User: The target is a bacterial nucleoside 2-deoxyribosyltransferase, and the site is a loop with the start of the helix that follows it. The binder is an antibody Fv.

Target sequence: MKKVFLGGTCNGSTWRDTLIKNLKIDYFKPCAEHWTTEMMEEEIKQRAECDFCLYVITPKMTGIYSIAEVVDDSNKRPGKTIFSYLTEDEGYVFSEHQLKSLEQTGKMIQENGAAFFKTLTETADYLNNH

Starting design: VH: QVQLVQSGAEVKKPGSSVKVSCKASGYSIDRNAISWVRQAPGQGLEYLGYIIPKKDETNYNEKFKGRVTITADKSTSTAYMELSSLRSEDTAVYYCARGLRQGDTIVGLDVWGQGTMVTVSS VL: DVVMTQSPLSLPVTLGQPASISCRSSQSLLNSDGNTLLNWFQQRPGQSPRRLIYKASRRFSGVPDRFSGSGSGTDFTLKISRVEAEDVGVYYCMQAVQLPWTFGQGTKLEIK

Structure prediction before any mutation:
């Protein structure tokens, strides 16, 4: 059974739970309240071993590192890399500048040969059929 | 599924007060503003004010001249709106609604409660 | 206070035909961050208001793409490309640039 790394926005967002309801493959959630060396090592291992690396960015994001990760992955492992962003999350929305930047990032990722989807439904469908 | 569930209908006499509750489920009200809006029968929408529970910050529509008090209890995820010195023209459905947030700016309203009918009559 | 003026106040439309609702503000709805803070809501008969559009042109998730918002400054439009029976109700614009937030009078959309 194939497995997907569910990277991207944490900060209490529930996007992973929404995706998982329609997901037919195995997954790894790289979210922890208390970081340990063991947890960090497991995350690195899972990111390397999963058949897909998905990065979903929502307006609840607090840092930008996942964006760098997905762009880097799209260059190194385009066949395994999937990017998506959501325009709303729990009453939060992006600015117009952020939306333009996320769209351009998605287009860059596609130009590298990786996948870019605008919805969790499309993302789940892709993962379930590939 | 985010929901705002409001307290039941009230019938009040002129000069009294009413306190309407708005309980959030599916998220914590601490994270976002709760606004209050009313609608008189057959009429449009009128903004009353808001609270941002995390900051304990309120803002009120001056039209109500200090008759409105908005509070929140973060431990129960519940906001309250109290309207005092009631008049017959205060007869309306009272709604709570979640603020739509872009960073630190509130840019609109998002999820609405089901409404609470308040009838003021002699 | 910012005055919001909608037209028409009553809008009978043939099923399957387009509808257009105008909203004008007494001052610009552009804030200091470059956002246009105009919201649209739908209120079906007997229901609470429901979110449609934020920032003049952004549809909320789950809103059909037959709904579109446009405009800037003081002049705004909500369009429904093909009216369906479920679209019956009252539509409100609201400005969120200056407290107290204010609504238009509402536009009652009916199937004729």
């Amino acid at each position: 059974m194939k497995k997907v790394f569910l990277g991207g926005t944490c900060n209490g967002s529930t996007w992973r739970d929404t995706l998982i309801k329609n997901l037919k493959i195995d997954y790894f959630k790289p979210c922890a309240e208390h970081w340990t060396t063991e947890m960090m090592e497991e995350e690195i291992k899972q990111r390397a071993e999963c058949d897909f690396c998905l990065y979903v960015i929502t307006p609840k994001m607090t840092g930008i590192y996942s964006i760098a990760e997905v762009v880097d992955d799209s260059n190194k492992r385009p066949g395994k890399t999937i990017f998506s962003y959501l325009t709303e999350d729990e009453g939060y929305v992006f600015s117009e500048h952020q939306l333009k930047s996320l769209e351009q990032t998605g287009k860059m990722i596609q130009e590298n040969g990786a996948a870019f989807f605008k919805t969790l439904t499309e993302t789940a469908d892709y993962l379930n059929n590939h | 599924q985010v929901q705002l569930v409001q307290s039941g209908a009230e019938v009040k006499k002129p000069g009294s007060s009413v306190k309407v509750s708005c309980k959030a489920s599916g998220y914590s009200i601490d994270r976002n503003a709760i606004s209050w809006v009313r609608q008189a029968p057959g009429q449009g929408l009128e903004y009353l004010g808001y609270i941002i529970p995390k900051k304990d910050e309120t803002n009120y529509n001056e039209k109500f001249k200090g008759r409105v008090t908005i509070t929140a209890d973060k431990s129960t995820s519940t906001a309250y709106m109290e309207l005092s010195s009631l008049r017959s023209e205060d007869t309306a459905v009272y709604y709570c609604a979640r603020g739509l947030r872009q960073g630190d700016t509130i840019v609109g309203l998002d999820v609405w409660g089901q409404g609470t009918m308040v009838t003021v009559s002699s | 206070d910012v005055v919001m003026t909608q037209s028409p106040l009553s809008l009978p439309v043939t099923l399957g035909q387009p509808a257009s609702i105008s909203c004008r503000s007494s001052q610009s709805l552009l804030n200091s961050d470059g956002n246009t803070l105009l919201n649209w809501f739908q209120q079906r008969p007997g229901q609470s208001p429901r979110r449609l559009i934020y920032k003049a042109s952004r549809r909320f998730s789950g809103v059909p793409d037959r709904f579109s918002g446009s405009g800037s400054g003081t002049d705004f439009t909500l369009k429904i490309s093909r009216v369906e029976a479920e679209d019956v109700g009252v539509y409100y614009c609201m400005q969120a640039v200056q407290l107290p937030w204010t609504f238009g009078q509402g536009t009652k959309l009916e199937i004729k």

How do the two meet?

Reply: Every structure and outcome here comes from a structure prediction model, with no experimental check. H: and L: mark the antibody's heavy and light chains, and target residues have no prefix. Numbering is sequential along each chain.

CDR-H3 lies along the target loop from E90 to S95. CDR-L2 and nearby framework residues reach E88, V93 and F94 in the loop, and E96 and L99 in the helix.

User: What does H:N32D do in CDR-H1?

Reply: The model finds binding about as likely as before, so the starting design remains the current lead. The asparagine only grazes E90 and G91, and the aspartate grazes Y92 instead. Such faint contact may be why the added charge matters little.

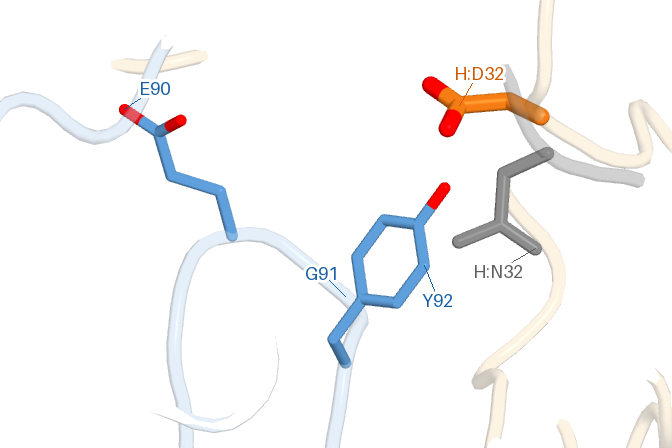
H:N32D beside E90, G91 and Y92, with the old side chain gray, the new one orange and target residues blue. Dashes in these pictures mark polar contacts in a single prediction; the text counts only contacts that most of the models share.

User: And its neighbor, with H:R31H?

Reply: Predicted binding is essentially unchanged, and the mutation is not kept. Where the arginine brushes Y92, the histidine hydrogen bonds to it through its own backbone. Elsewhere L:R58 loses its packing against L99, so gain and loss may cancel.

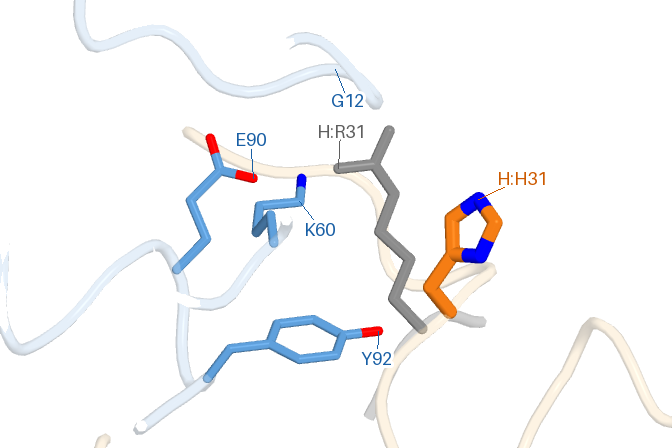
H:R31H with target residues G12, K60, E90 and Y92.

User: What about H:R31Y?

Reply: This design is no more or less likely to bind, by the model, and the current lead stands. Tyrosine skims Y92 just as arginine does, so the ring seems to find nothing to rest on. H:D110 also comes near the like-charged E88, at no evident cost.

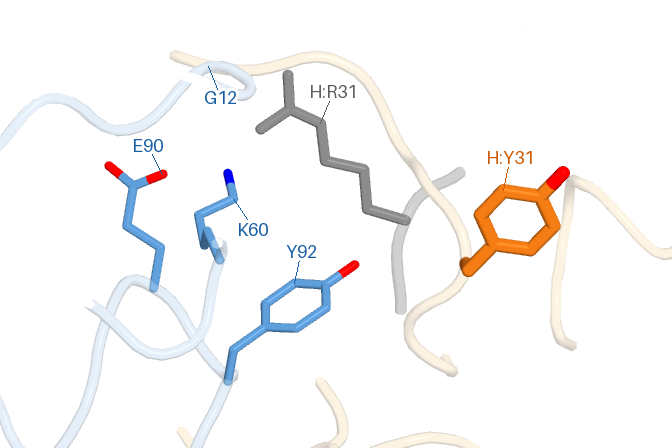
H:R31Y with G12, K60, E90 and Y92 of the target.

User: What happens with L:Y54D, in the light chain framework?

Reply: Binding becomes far less likely in the prediction, so the tyrosine stays. Its ring lies against V93, and with aspartate the model cannot place the antibody reliably. A short, charged side chain is probably a poor cover for valine, especially at a site that is already acidic.

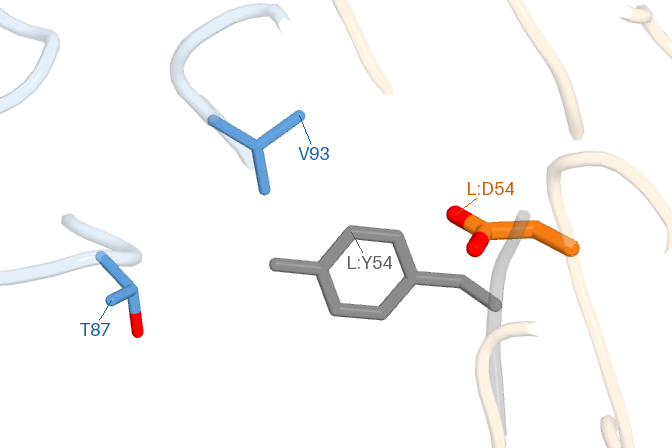
L:Y54D with target residues T87 and V93.

User: How does H:R101I fare in CDR-H3?

Reply: The model rates it more likely to bind, and it becomes the current lead. Both residues form backbone-to-backbone hydrogen bonds with G91 and V93 and pack against Y92. Isoleucine favors an extended backbone, so it may steady this strand-like pairing while giving Y92 a nonpolar neighbor. H:N32 also gains a hydrogen bond to the backbone of E90.

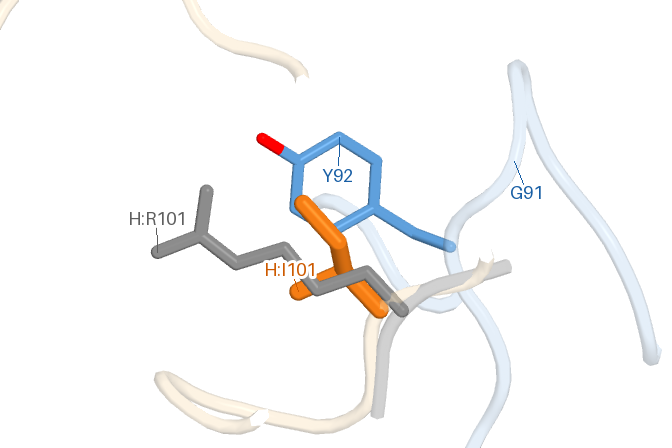
H:R101I beside G91 and Y92.

User: What about H:L100G together with L:N35P?

Reply: The pair is much less likely to bind, by the model, and is dropped. In the current lead, H:L100 rests on G91 and V93, while L:N35 in CDR-L1 only just reaches E96. The variant has no dependable bound structure. Glycine removes a packing side chain and proline restricts the backbone, so either could be responsible.

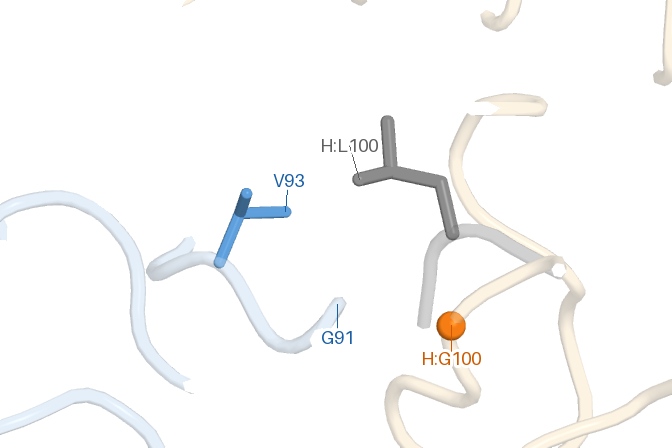
H:L100G with G91 and V93, the variant overlaid on the earlier design's pose.

User: And H:G103A with L:R58K?

Reply: The predicted chance of binding falls sharply, and neither is kept. H:G103 has only slight contact with V93, whereas L:R58 forms a salt bridge with E96 and packs against L99. With both mutations, the antibody's placement is uncertain. Lysine keeps the charge but may lack arginine's reach, or alanine may hinder a bend that glycine allows. This design cannot separate the two.

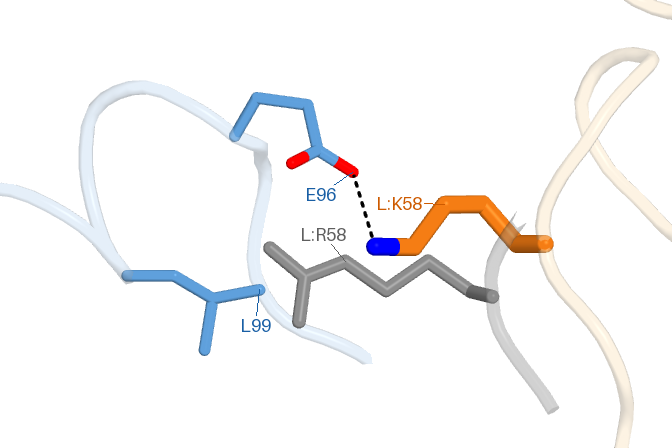
L:R58K beside E96 and L99.

User: What does H:R98A do?

Reply: It makes binding far less likely, according to the model, so the arginine is retained. H:R98 lies against E90 at the base of CDR-H3, and no convincing complex emerges with alanine. The likely cost is the loss of both that packing and a positive charge beside an acidic loop.

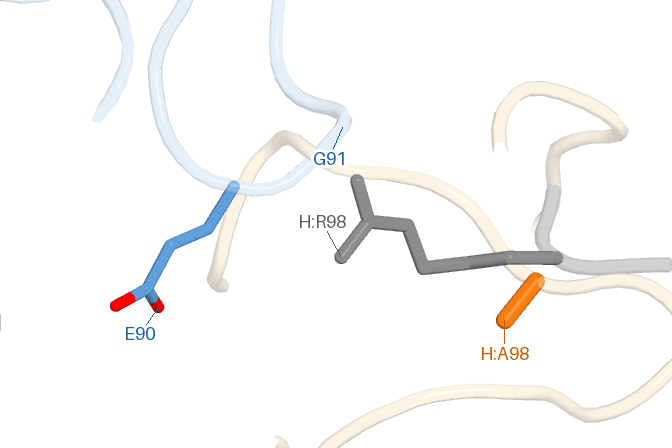
H:R98A with E90 and G91, the variant laid over the earlier design's pose.

User: Suppose H:R98H is combined with H:Q102I?

Reply: By the model, this design is also much less likely to bind, and the current lead holds. The mutations replace the arginine against E90 and the glutamine lying along V93, F94 and S95, leaving no trustworthy arrangement to inspect. Histidine is shorter and mostly uncharged, which fits the alanine result, but H:Q102I may contribute too.

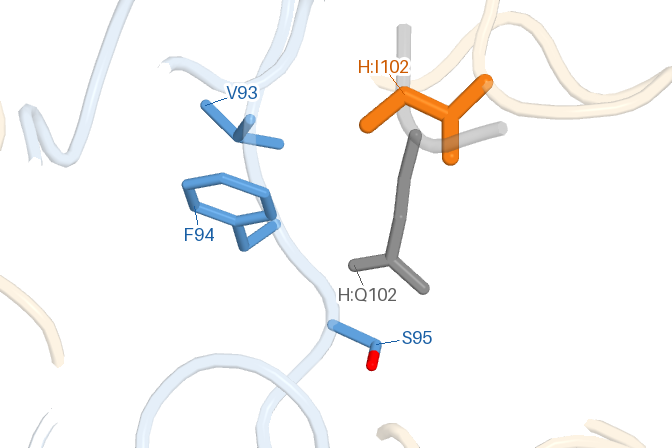
H:Q102I with V93, F94 and S95, the variant superimposed on the earlier design's pose.

User: What about H:L100N alone?

Reply: Modelled binding is far less likely, so leucine stays. Asparagine is similar in size but polar, and the model no longer settles on a binding position. This single mutation suggests that the patch formed by G91 and V93 needs a nonpolar partner.

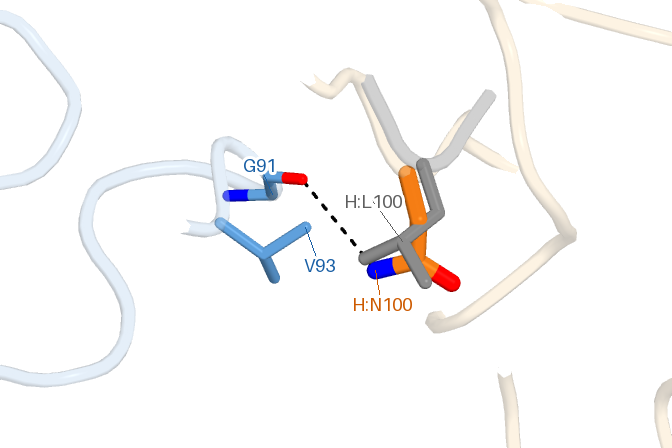
H:L100N beside G91 and V93.

User: How about H:A33G with H:D110Y?

Reply: Together they are more likely to bind, by the model, and both join H:R101I in the current lead. Neither residue at H:33 holds a steady target contact. H:D110 scarcely meets G91, while tyrosine packs against both E90 and G91 and removes a negative charge near the acidic loop.

The neighbors rearrange as well. H:N32 moves its hydrogen bond from the backbone of E90 to that of G91, H:R98 trades packing on E90 for a hydrogen bond to its backbone, and the backbone of H:R31 loses a bond to Y92. The contacts point toward the tyrosine, but this design alone cannot assign credit.

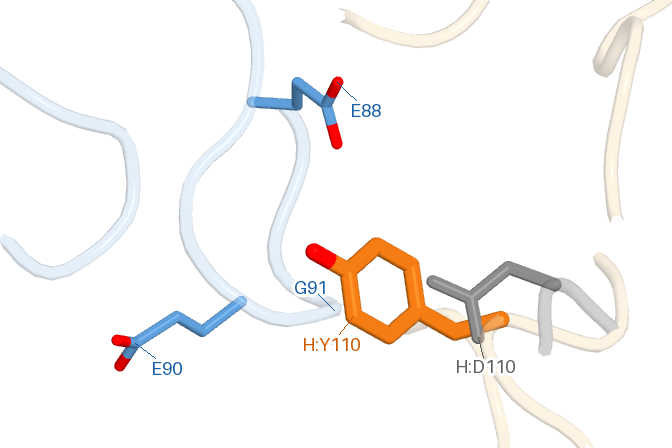
H:D110Y with E88, E90 and G91.

User: What follows from H:Y110L?

Reply: The model makes binding much less likely, and tyrosine is kept. Leucine gives up the packing on E90 and only brushes G91. H:N32 also loses its bond to G91, and L:S61 its packing against E88. Being nonpolar is apparently not enough here, and the ring's flat shape or reach may matter.

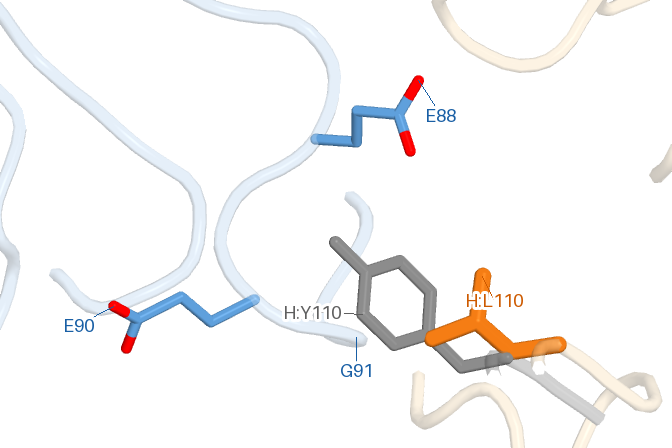
H:Y110L with E88, E90 and G91.

User: And H:G103S?

Reply: That design is less likely to bind in the model's view, so glycine remains. Serine keeps the faint contact with V93 and adds another with Q98, which does not explain the drop. CDR-H3 may need glycine's backbone freedom at this point.

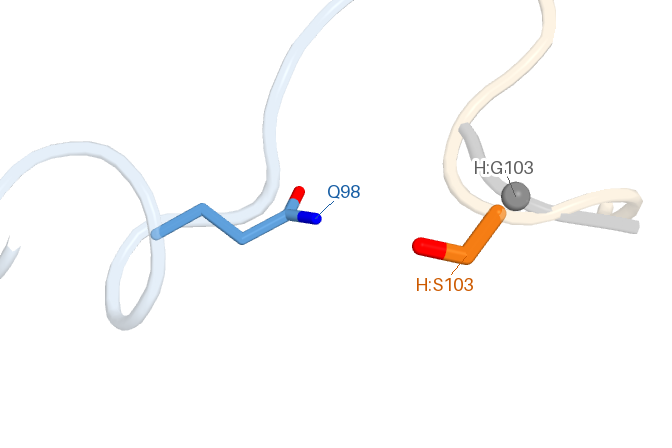
H:G103S beside target residue Q98.

User: What does H:V107I do, further along CDR-H3?

Reply: Binding is predicted to be more likely, and the current lead takes on this mutation. Valine and isoleucine both just graze V93, so the contacts offer no explanation. The extra carbon might help support the antibody's own loop.

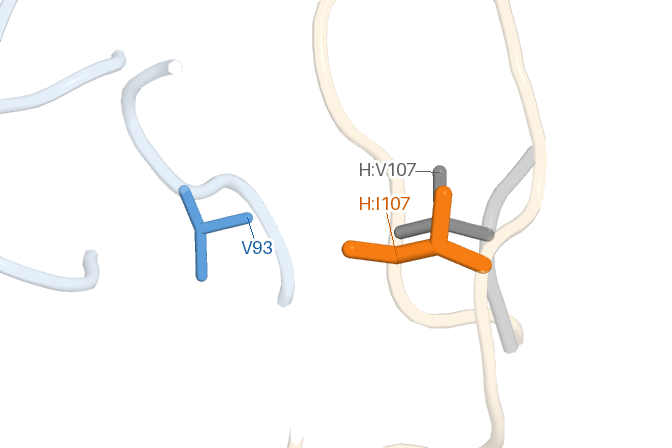
H:V107I beside target residue V93.

User: What about H:Y27K and H:N32L, both in CDR-H1?

Reply: The modelled chance of binding stays about level, and neither is carried forward. At H:27, ring packing on E90 gives way to a salt bridge with it, but the lysine also sits near the target's positive K60. At H:32, leucine loses the hydrogen bond to the G91 backbone and merely skims Y92. These changes may offset one another.

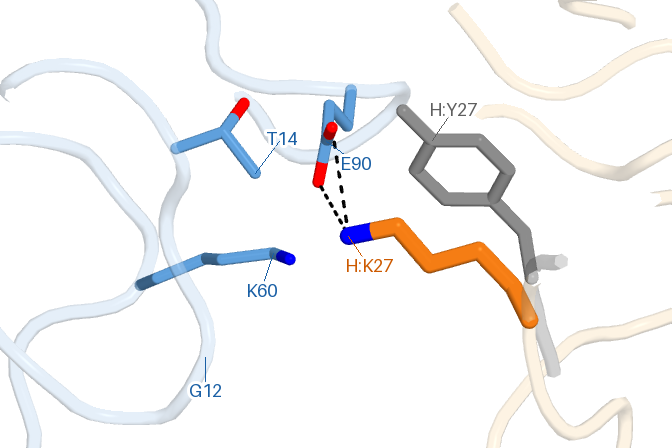
H:Y27K with G12, T14, K60 and E90.

User: What if H:Y110D restores the starting residue?

Reply: It is less likely to bind, by the model, so the current lead keeps tyrosine. Packing on E90 and G91 shrinks to a light touch on G91. H:R98 returns from hydrogen bonding with the E90 backbone to packing against that residue, and L:R51 regains a salt bridge with E88. Because H:G33 is still present, this comparison shows that the tyrosine itself helps the prediction.

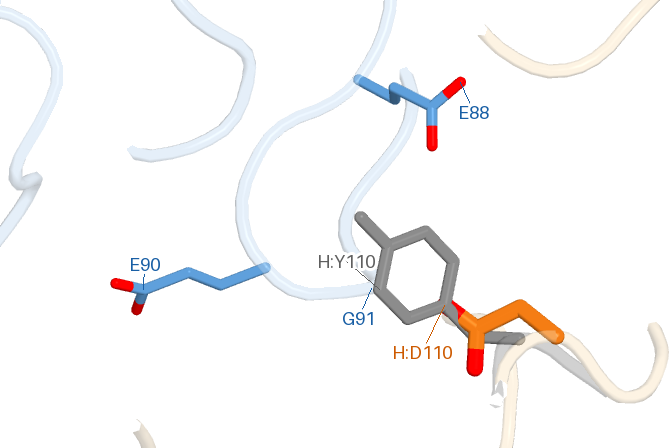
H:Y110D with E88, E90 and G91.

User: How does L:K55Y fare in CDR-L2?

Reply: The model sees little difference in the likelihood of binding, and lysine stays. Tyrosine preserves the hydrogen bond to the F94 backbone and replaces the E96 salt bridge with packing on S95, E96 and L99. H:N32 gains packing and a hydrogen bond with Y92, and L:N35 settles against S95. The broader contact may compensate for the lost charge pair.

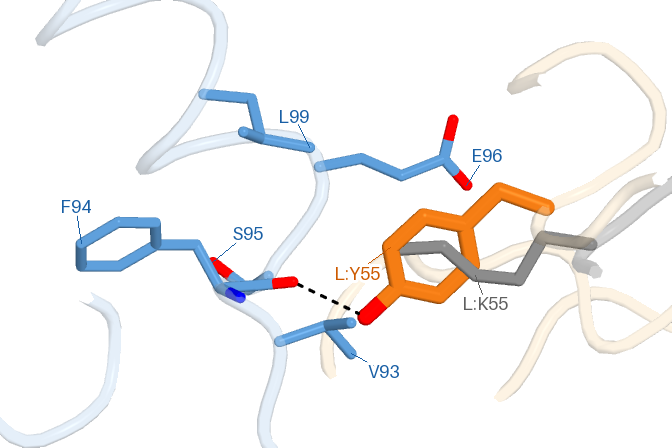
L:K55Y with V93, F94, S95, E96 and L99.

User: Which design comes out best overall?

Reply: The one carrying H:A33G, H:R101I, H:V107I and H:D110Y, with the light chain unchanged. By the model, it is far more likely to bind than the starting design, and its interface is predicted with confidence.

Final design: VH: QVQLVQSGAEVKKPGSSVKVSCKASGYSIDRNGISWVRQAPGQGLEYLGYIIPKKDETNYNEKFKGRVTITADKSTSTAYMELSSLRSEDTAVYYCARGLIQGDTIIGLYVWGQGTMVTVSS VL: DVVMTQSPLSLPVTLGQPASISCRSSQSLLNSDGNTLLNWFQQRPGQSPRRLIYKASRRFSGVPDRFSGSGSGTDFTLKISRVEAEDVGVYYCMQAVQLPWTFGQGTKLEIK

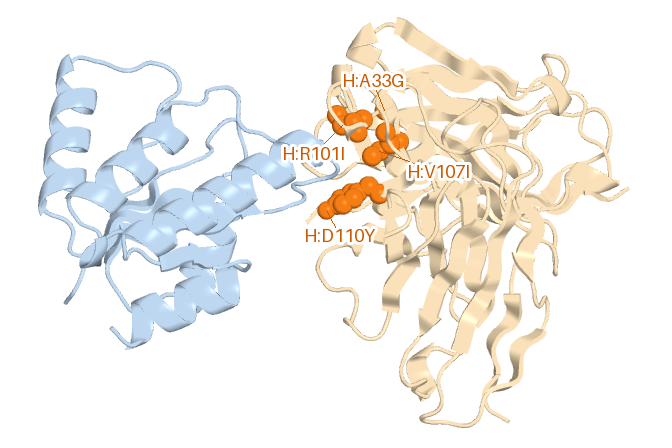
The whole final complex, with the target pale blue, the binder pale orange and side chains that differ from the start as orange spheres.

User: So what does this target want from a binder?

Reply: The predictions favor a CDR-H3 that pairs its backbone with G91 and V93, with isoleucine preferred over arginine at H:101 beside Y92. They favor nonpolar cover for V93 from H:L100 and L:Y54, with H:Q102 continuing along the loop to S95. Around E90 and G91, they favor arginine at H:98 and a tyrosine ring at H:110, while H:V2 and H:Y27 also pack against E90. Glycine at H:103 and isoleucine at H:107 are preferred despite little target contact.

On the light chain, L:S61 meets E88, and L:K55 and L:R58 pair with E96. Tyrosine serves about as well at L:55, and the CDR-H1 mutations at H:27, H:31 and H:32 make little net difference.

The predictions argue against small polar or acidic replacements for the side chains covering V93, alanine at H:98, serine at H:103, and leucine or aspartate at H:110. L:R58K, H:Q102I and L:N35P also call for caution, though each appears only alongside another mutation that could account for the loss.